# Side-chain swaps in a nanobody against an acyl-CoA thioesterase

The target is a bacterial acyl-CoA thioesterase: MISYTFSTKVFYKDIDKMGIVYYSRYLEFFEQARTETLNNINLKIKNLEILGFYLPVIKVECTYLKSVRLEDIINIKCRIFSIPKSKLRFDYDVYKNDEKVKVASGFTEHAFLNIKKNKPVKPPTSLLNKIKAYF

The starting nanobody, numbered sequentially along its chain: QVQLQESGGGLVQPGGSLRLSCAASGSIISRYLVGWYRQPPGKQREWVATILPSGTLVYADSVKGRFAISRDNAKNTVYLQMNDLKPEDTAVYYCNALRGLRHSWGQGTQVTVSS

Co-folded model of the target and the binder:
């Protein structure tokens, strides 16, 4: 299993007129968390792109449990539970108050796309070898 | 869904330059993977260059050093600067925008390089 926790502070750009985090901002928090998760296993997204592979999001789910407000510090635990066969799945749990209060959860699923062919492909062997090291 | 319109094609001498434009409407182009493709006469469509949402640029070997892809977010437009054009660059050029697995294609613009 791969796991990494990304932490950030909520700013004005993240909140709506009711003073709470606007629902779509959680998807951007997920993106930051998965990017850092991949960096932590030496699987930088930019390097994959230079090698001709792209990871488009093809499905997303977010469940909103509790409000988050300006200057709250949130922790996004990002996990990969399985070696990808055709898609890469990230699971997210979002907390506040030093991981004491769960505020949201969700997942993203990503296809592997060959940029040159502009078509979905099986996971690159180099990516699989890096992920397999944690299982 | 994003709509794309190419422009800037034409007739040019070998060694000349053209700049193609892919103007986007209906959505913000910087959110898409945008590629230029070309279809030479009597041949299959082939990939030329791609700009990713991250700003990463990727080129086919045949155009590296001669072509440059770029994006102007204020104009919602992706460009292909084509320099040192050769007769083999003659083709209809298309732009494609991808988000998720959904593609949008432009109608194409003709580039003709003739001596």

All structures and binding effects described here are computed, and none is measured.

Trial 1. What does L52F, in the nanobody's CDR2, do to the starting design? Predicted binding is stronger. Phenylalanine lies against the same target residues as leucine did, E49, Y54 and I115, and its broad ring may cover them more fully. Other contacts shift too: binder Y37 gains a hydrogen bond to the backbone of target I115, while binder N96 loses one to target N118. This variant becomes the working design.

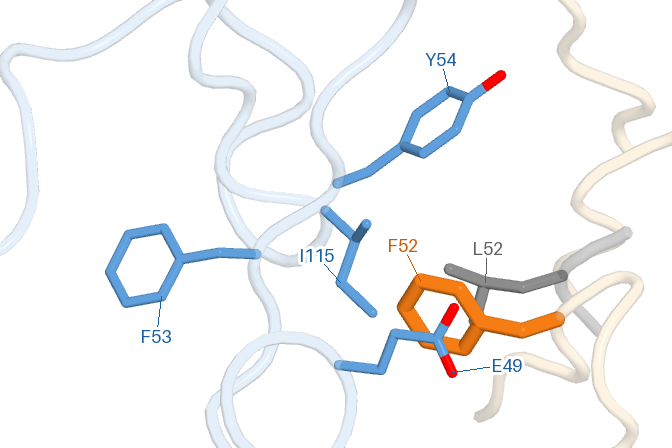
L52F beside target E49, F53, Y54 and I115, with the old side chain gray, the new one orange and target residues blue. Dashes in these pictures mark polar contacts in a single prediction; some don't hold up in repeat predictions, and the text doesn't count them.

Trial 2. How does the working design respond to L33F + R99H, in CDR1 and CDR3? Predicted binding is far weaker, and the model finds no reliable pose. L33 rested against target Y54 and I115, whereas R99 only grazed Y54. A ring at 33 may be too bulky for that space, though either swap could be responsible.

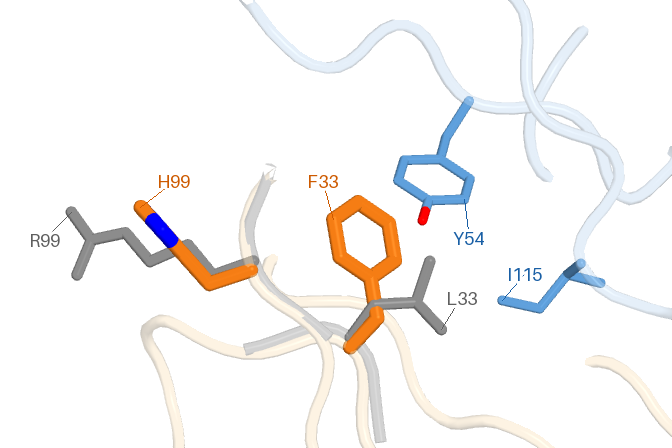
L33F + R99H with target Y54 and I115.

Trial 3. What follows from L33I + V58I, in CDR1 and CDR2? The pair strengthens predicted binding, and both swaps enter the working design. I33 keeps leucine's contacts with target Y54 and I115. Binder position 58 changes partners, from target I115 to I50 on a helix, where isoleucine's extra carbon plausibly improves the hydrophobic fit.

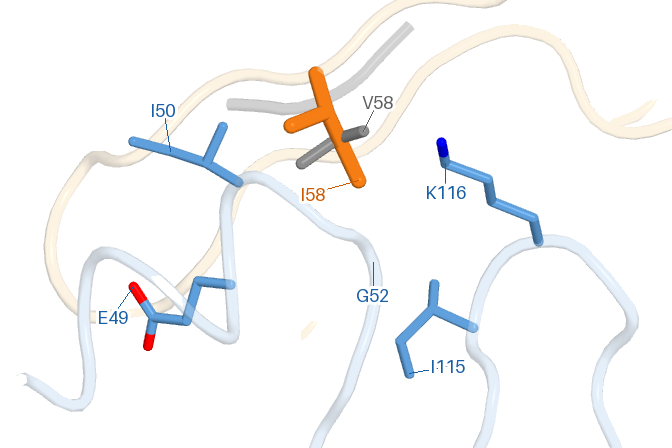
V58I with target E49, I50, G52, I115 and K116.

Trial 4. What happens with F52K + T56L in CDR2 + R99K in CDR3? Binding is predicted to be much weaker, with no dependable placement of the nanobody. The swaps remove the ring that lay against target E49 and I115, and the T56 hydroxyl that hydrogen-bonded to E49. Both losses look more consequential than a conservative change at the peripheral R99, but their effects cannot be separated.

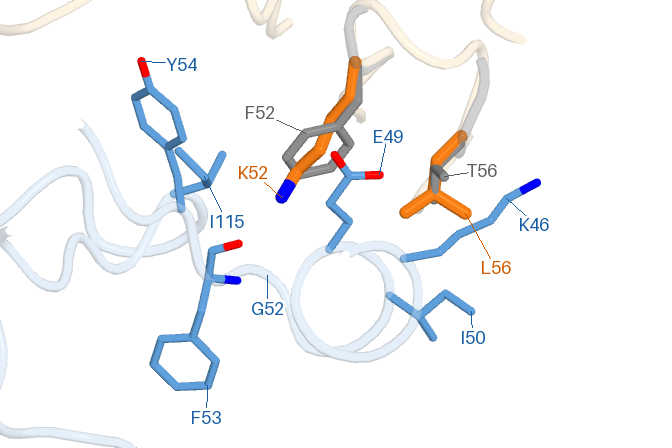
F52K + T56L laid onto the earlier design's pose, near target E49, I50, Y54 and I115.

Trial 5. How does I58P + G100E, in CDR2 and CDR3, fare? Predicted binding is far weaker. P58 still meets target I50, but proline restricts the backbone and lacks an amide hydrogen. The backbone of G100 hydrogen-bonded to target Y54, while E100 loses that bond and merely brushes Y54 and P56. Either change could unsettle the interface.

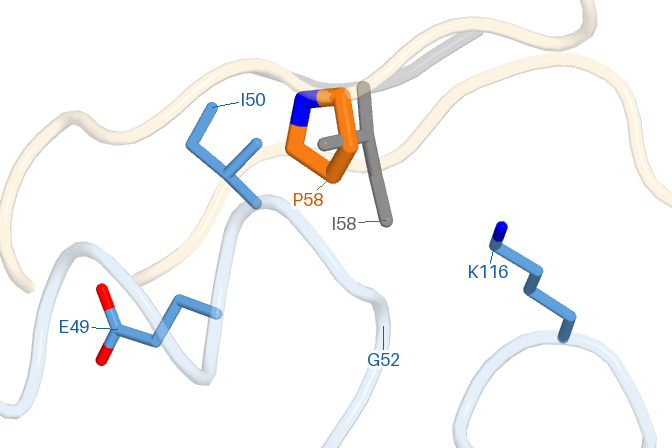
I58P with target E49, I50, G52 and K116.

Trial 6. What comes of F52Y in CDR2 + L98H + G100S in CDR3? The result is weaker predicted binding. Y52 gains hydrogen bonds to the backbone of target E49 and F53 but leaves I115. Binder position 98 moves from target Y54 to L113, and S100 loses the backbone bond to Y54, although binder R99 picks one up. The new polar contacts apparently do not repay the lost ones.

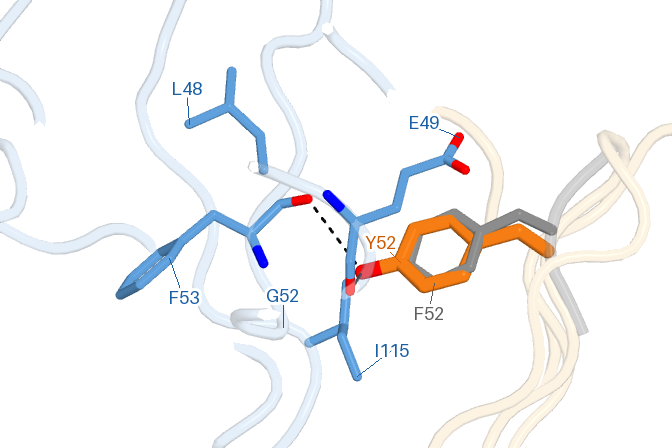
F52Y with target L48, E49, G52, F53 and I115.

Trial 7. What does I58V do on its own in CDR2? It makes predicted binding weaker. Valine still reaches target I50, but with one carbon fewer, and binder I33 loses contact with target I115. Since this reverses just one swap from trial 3, it shows that the model prefers isoleucine at 58 when I33 is present.

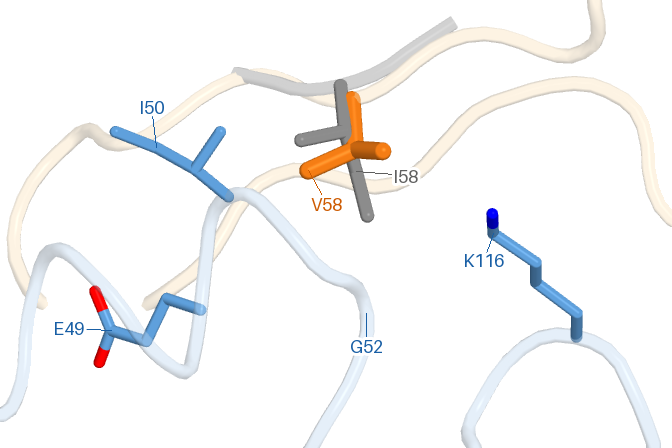
I58V with target E49, I50, G52 and K116.

Trial 8. What is the effect of L98V + G100F in CDR3? Predicted binding is weaker. Leucine lay against target Y54, whereas the shorter valine only skims L113 and N118. F100 gives up the backbone bond to Y54 for glancing contacts around it, so the large ring seems to find no pocket.

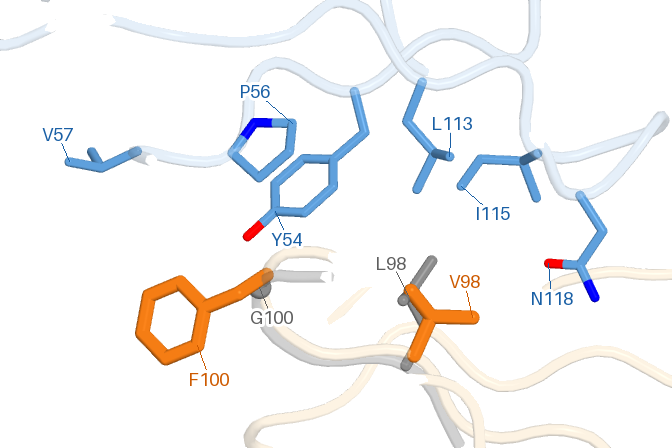
L98V + G100F with target Y54, P56, V57, L113, I115 and N118.

Trial 9. Where does T50S + I58F, both in CDR2, lead? It leads to much weaker predicted binding. Without threonine's methyl group, S50 hardly reaches target I115. F58 keeps target I50 and spreads onto L51, G52 and K116. The lost methyl or a crowded ring could explain the drop, so a wider footprint need not mean a better fit.

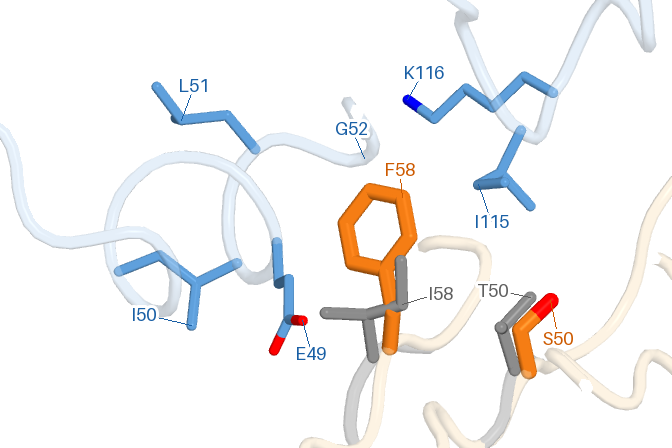
T50S + I58F with target I50, L51, G52, I115 and K116.

Trial 10. How does I33L + I58D + H103L, one swap in each CDR, turn out? Predicted binding is far weaker, and no convincing pose emerges. Aspartate puts a charge where isoleucine met the hydrophobic target I50, and leucine cannot make the side-chain hydrogen bond that H103 made to target N118. These are likelier causes than L33, which earlier designs accommodated.

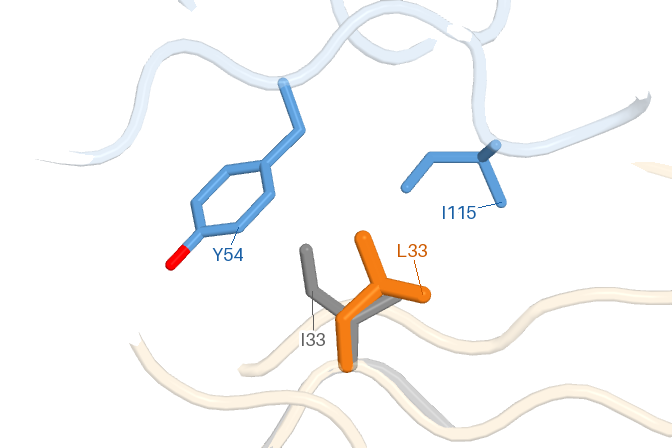
I33L laid onto the earlier design's pose, beside target Y54 and I115.

Trial 11. What about T56D + R99V, in CDR2 and CDR3? Binding is predicted to be far weaker. T56 hydrogen-bonded to target E49 and touched I50. D56 instead contacts target K46 and brings its negative charge close to that of E49. Position 99 stays marginal beside target Y54, so the lost bond and charge repulsion are the more plausible explanation.

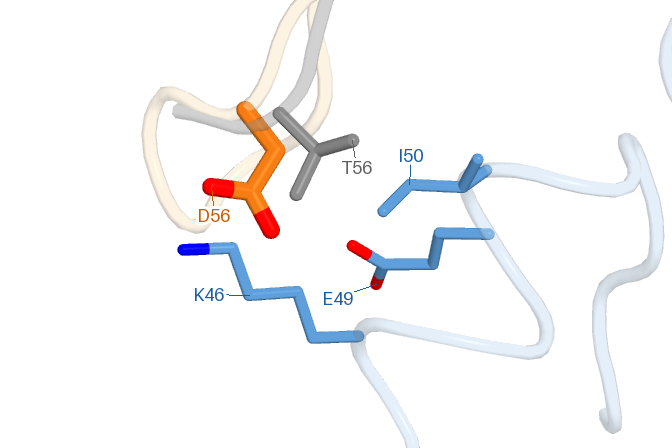
T56D with target K46, E49 and I50.

Trial 12. What does I28P in CDR1 + L101M + H103N in CDR3 bring? Predicted binding is stronger, and all three swaps join the working design. Flexible M101 keeps leucine's contacts with target I58, on a strand, and L113, and adds A111. N103 preserves the hydrogen bond to target N118, while position 28 has no lasting target contact before or after. Fuller hydrophobic packing at 101 may help, but no swap is isolated.

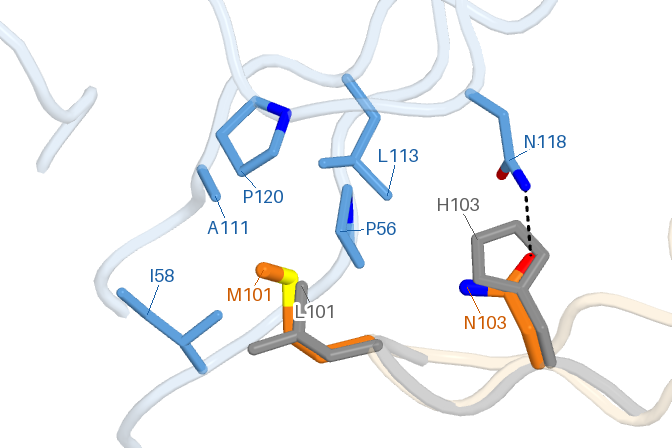
L101M + H103N with target I58, A111, L113, N118 and P120.

Trial 13. How does T50V + I58T in CDR2 + G100L in CDR3 compare? Its predicted binding is much weaker. V50 retains contact with target I115, and L100 retains the backbone bond to target Y54. The clearest change is at binder 58, where the smaller, polar threonine only grazes target E49 and I50. That loss is a reasonable suspect, though the other swaps may contribute.

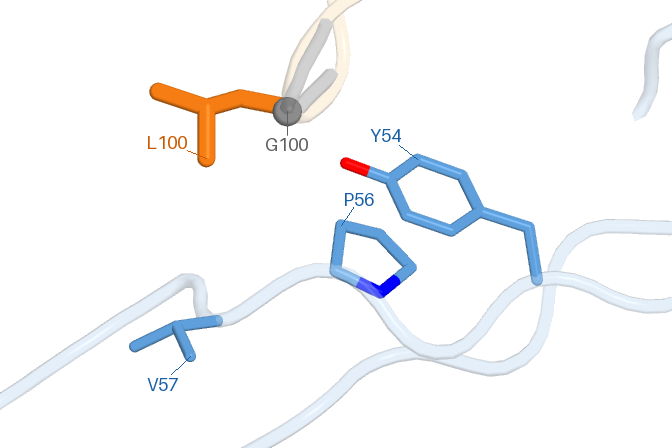
G100L with target Y54, P56 and V57.

Trial 14. What happens when I58L, in CDR2, is the only swap? Predicted binding is weaker. Both side chains meet target I50, so the contacts do not explain the difference. Leucine is the same size but branches farther from the backbone, which suggests that shape matters here.

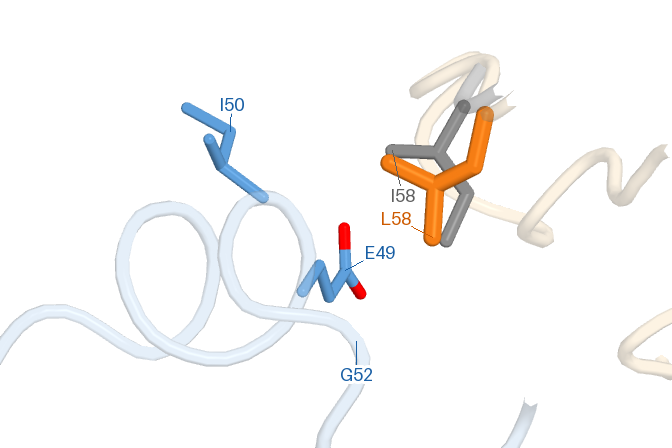
I58L with target E49, I50 and G52.

Trial 15. What does T56Y do in CDR2? This single swap makes predicted binding far weaker. Tyrosine lies against target E49 and I50 but loses threonine's hydrogen bond to E49, and binder I58 loses its contact with I50. The ring probably holds its hydroxyl too far out and intrudes on its neighbor's space.

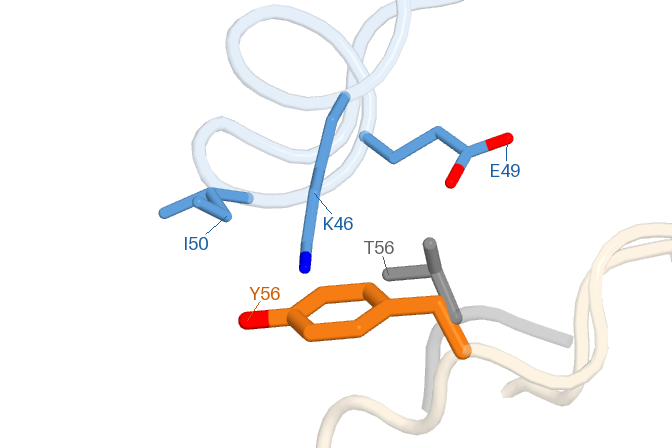
T56Y with target K46, E49 and I50.

Trial 16. How does L98T + G100R, in CDR3, perform? Predicted binding comes out weaker. L98 lay against target Y54 and L113, while T98 makes only faint contact with L113 and N118. R100 keeps the backbone bond to Y54, but binder N103 loses its bond to N118. As with valine, a short side chain at 98 may leave a gap, although arginine's share is unknown.

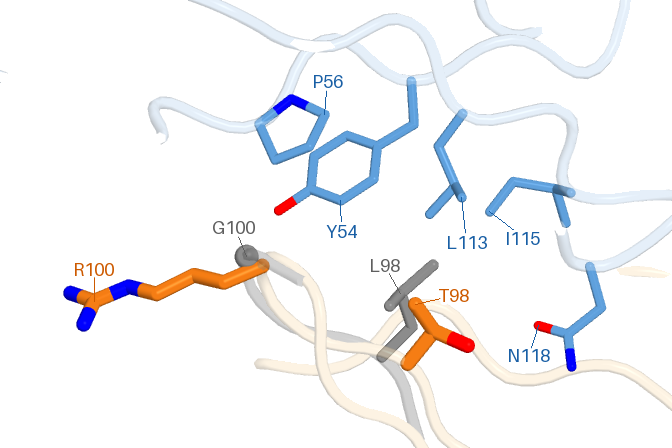
L98T + G100R with target Y54, P56, L113, I115 and N118.

The best design overall comes from trial 12 and carries I28P + L33I + L52F + V58I + L101M + H103N. Its modelled interface is confident, and its predicted binding is far stronger than that of the starting design.

Final sequence: QVQLQESGGGLVQPGGSLRLSCAASGSPISRYIVGWYRQPPGKQREWVATIFPSGTLIYADSVKGRFAISRDNAKNTVYLQMNDLKPEDTAVYYCNALRGMRNSWGQGTQVTVSS

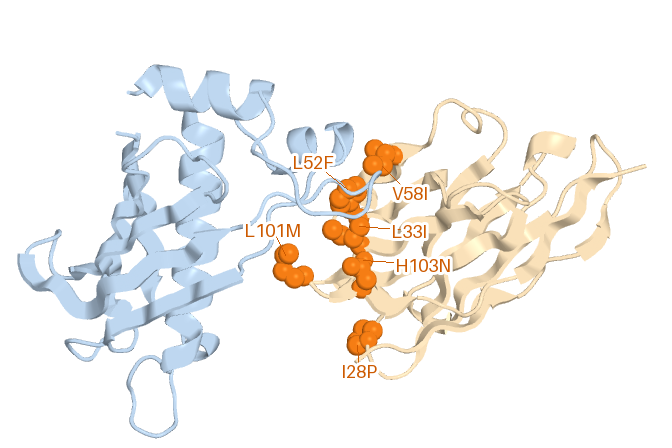
The whole final complex, with the target pale blue, the binder pale orange and the side chains that differ from the start as orange spheres.

Against this target, the predictions favor closely fitted hydrophobic side chains supported by a few hydrogen bonds. Around the target's loop residues Y54, L113 and I115, the preferred binder has I33, T50, F52 and L98, with M101 extending to target I58 and A111. At the target's helix, it offers the small hydroxyl side chains S54 and T56 to E49, and isoleucine at binder 58 to I50. Binder G100 bonds through its backbone to target Y54, and N103 bonds to target N118. Framework residues Y37 and W47 meet target I115 and K116, though they, like S54, are never varied.

The single swaps give the firmest guidance: the predictions favor phenylalanine over leucine at binder 52, isoleucine over valine or leucine at 58, and threonine over tyrosine at 56. More tentatively, the combined swaps argue against a negative charge beside target E49, polar residues facing target I50, rings at binder 33 or 58, shorter side chains at 98, and replacing the glycine at 100.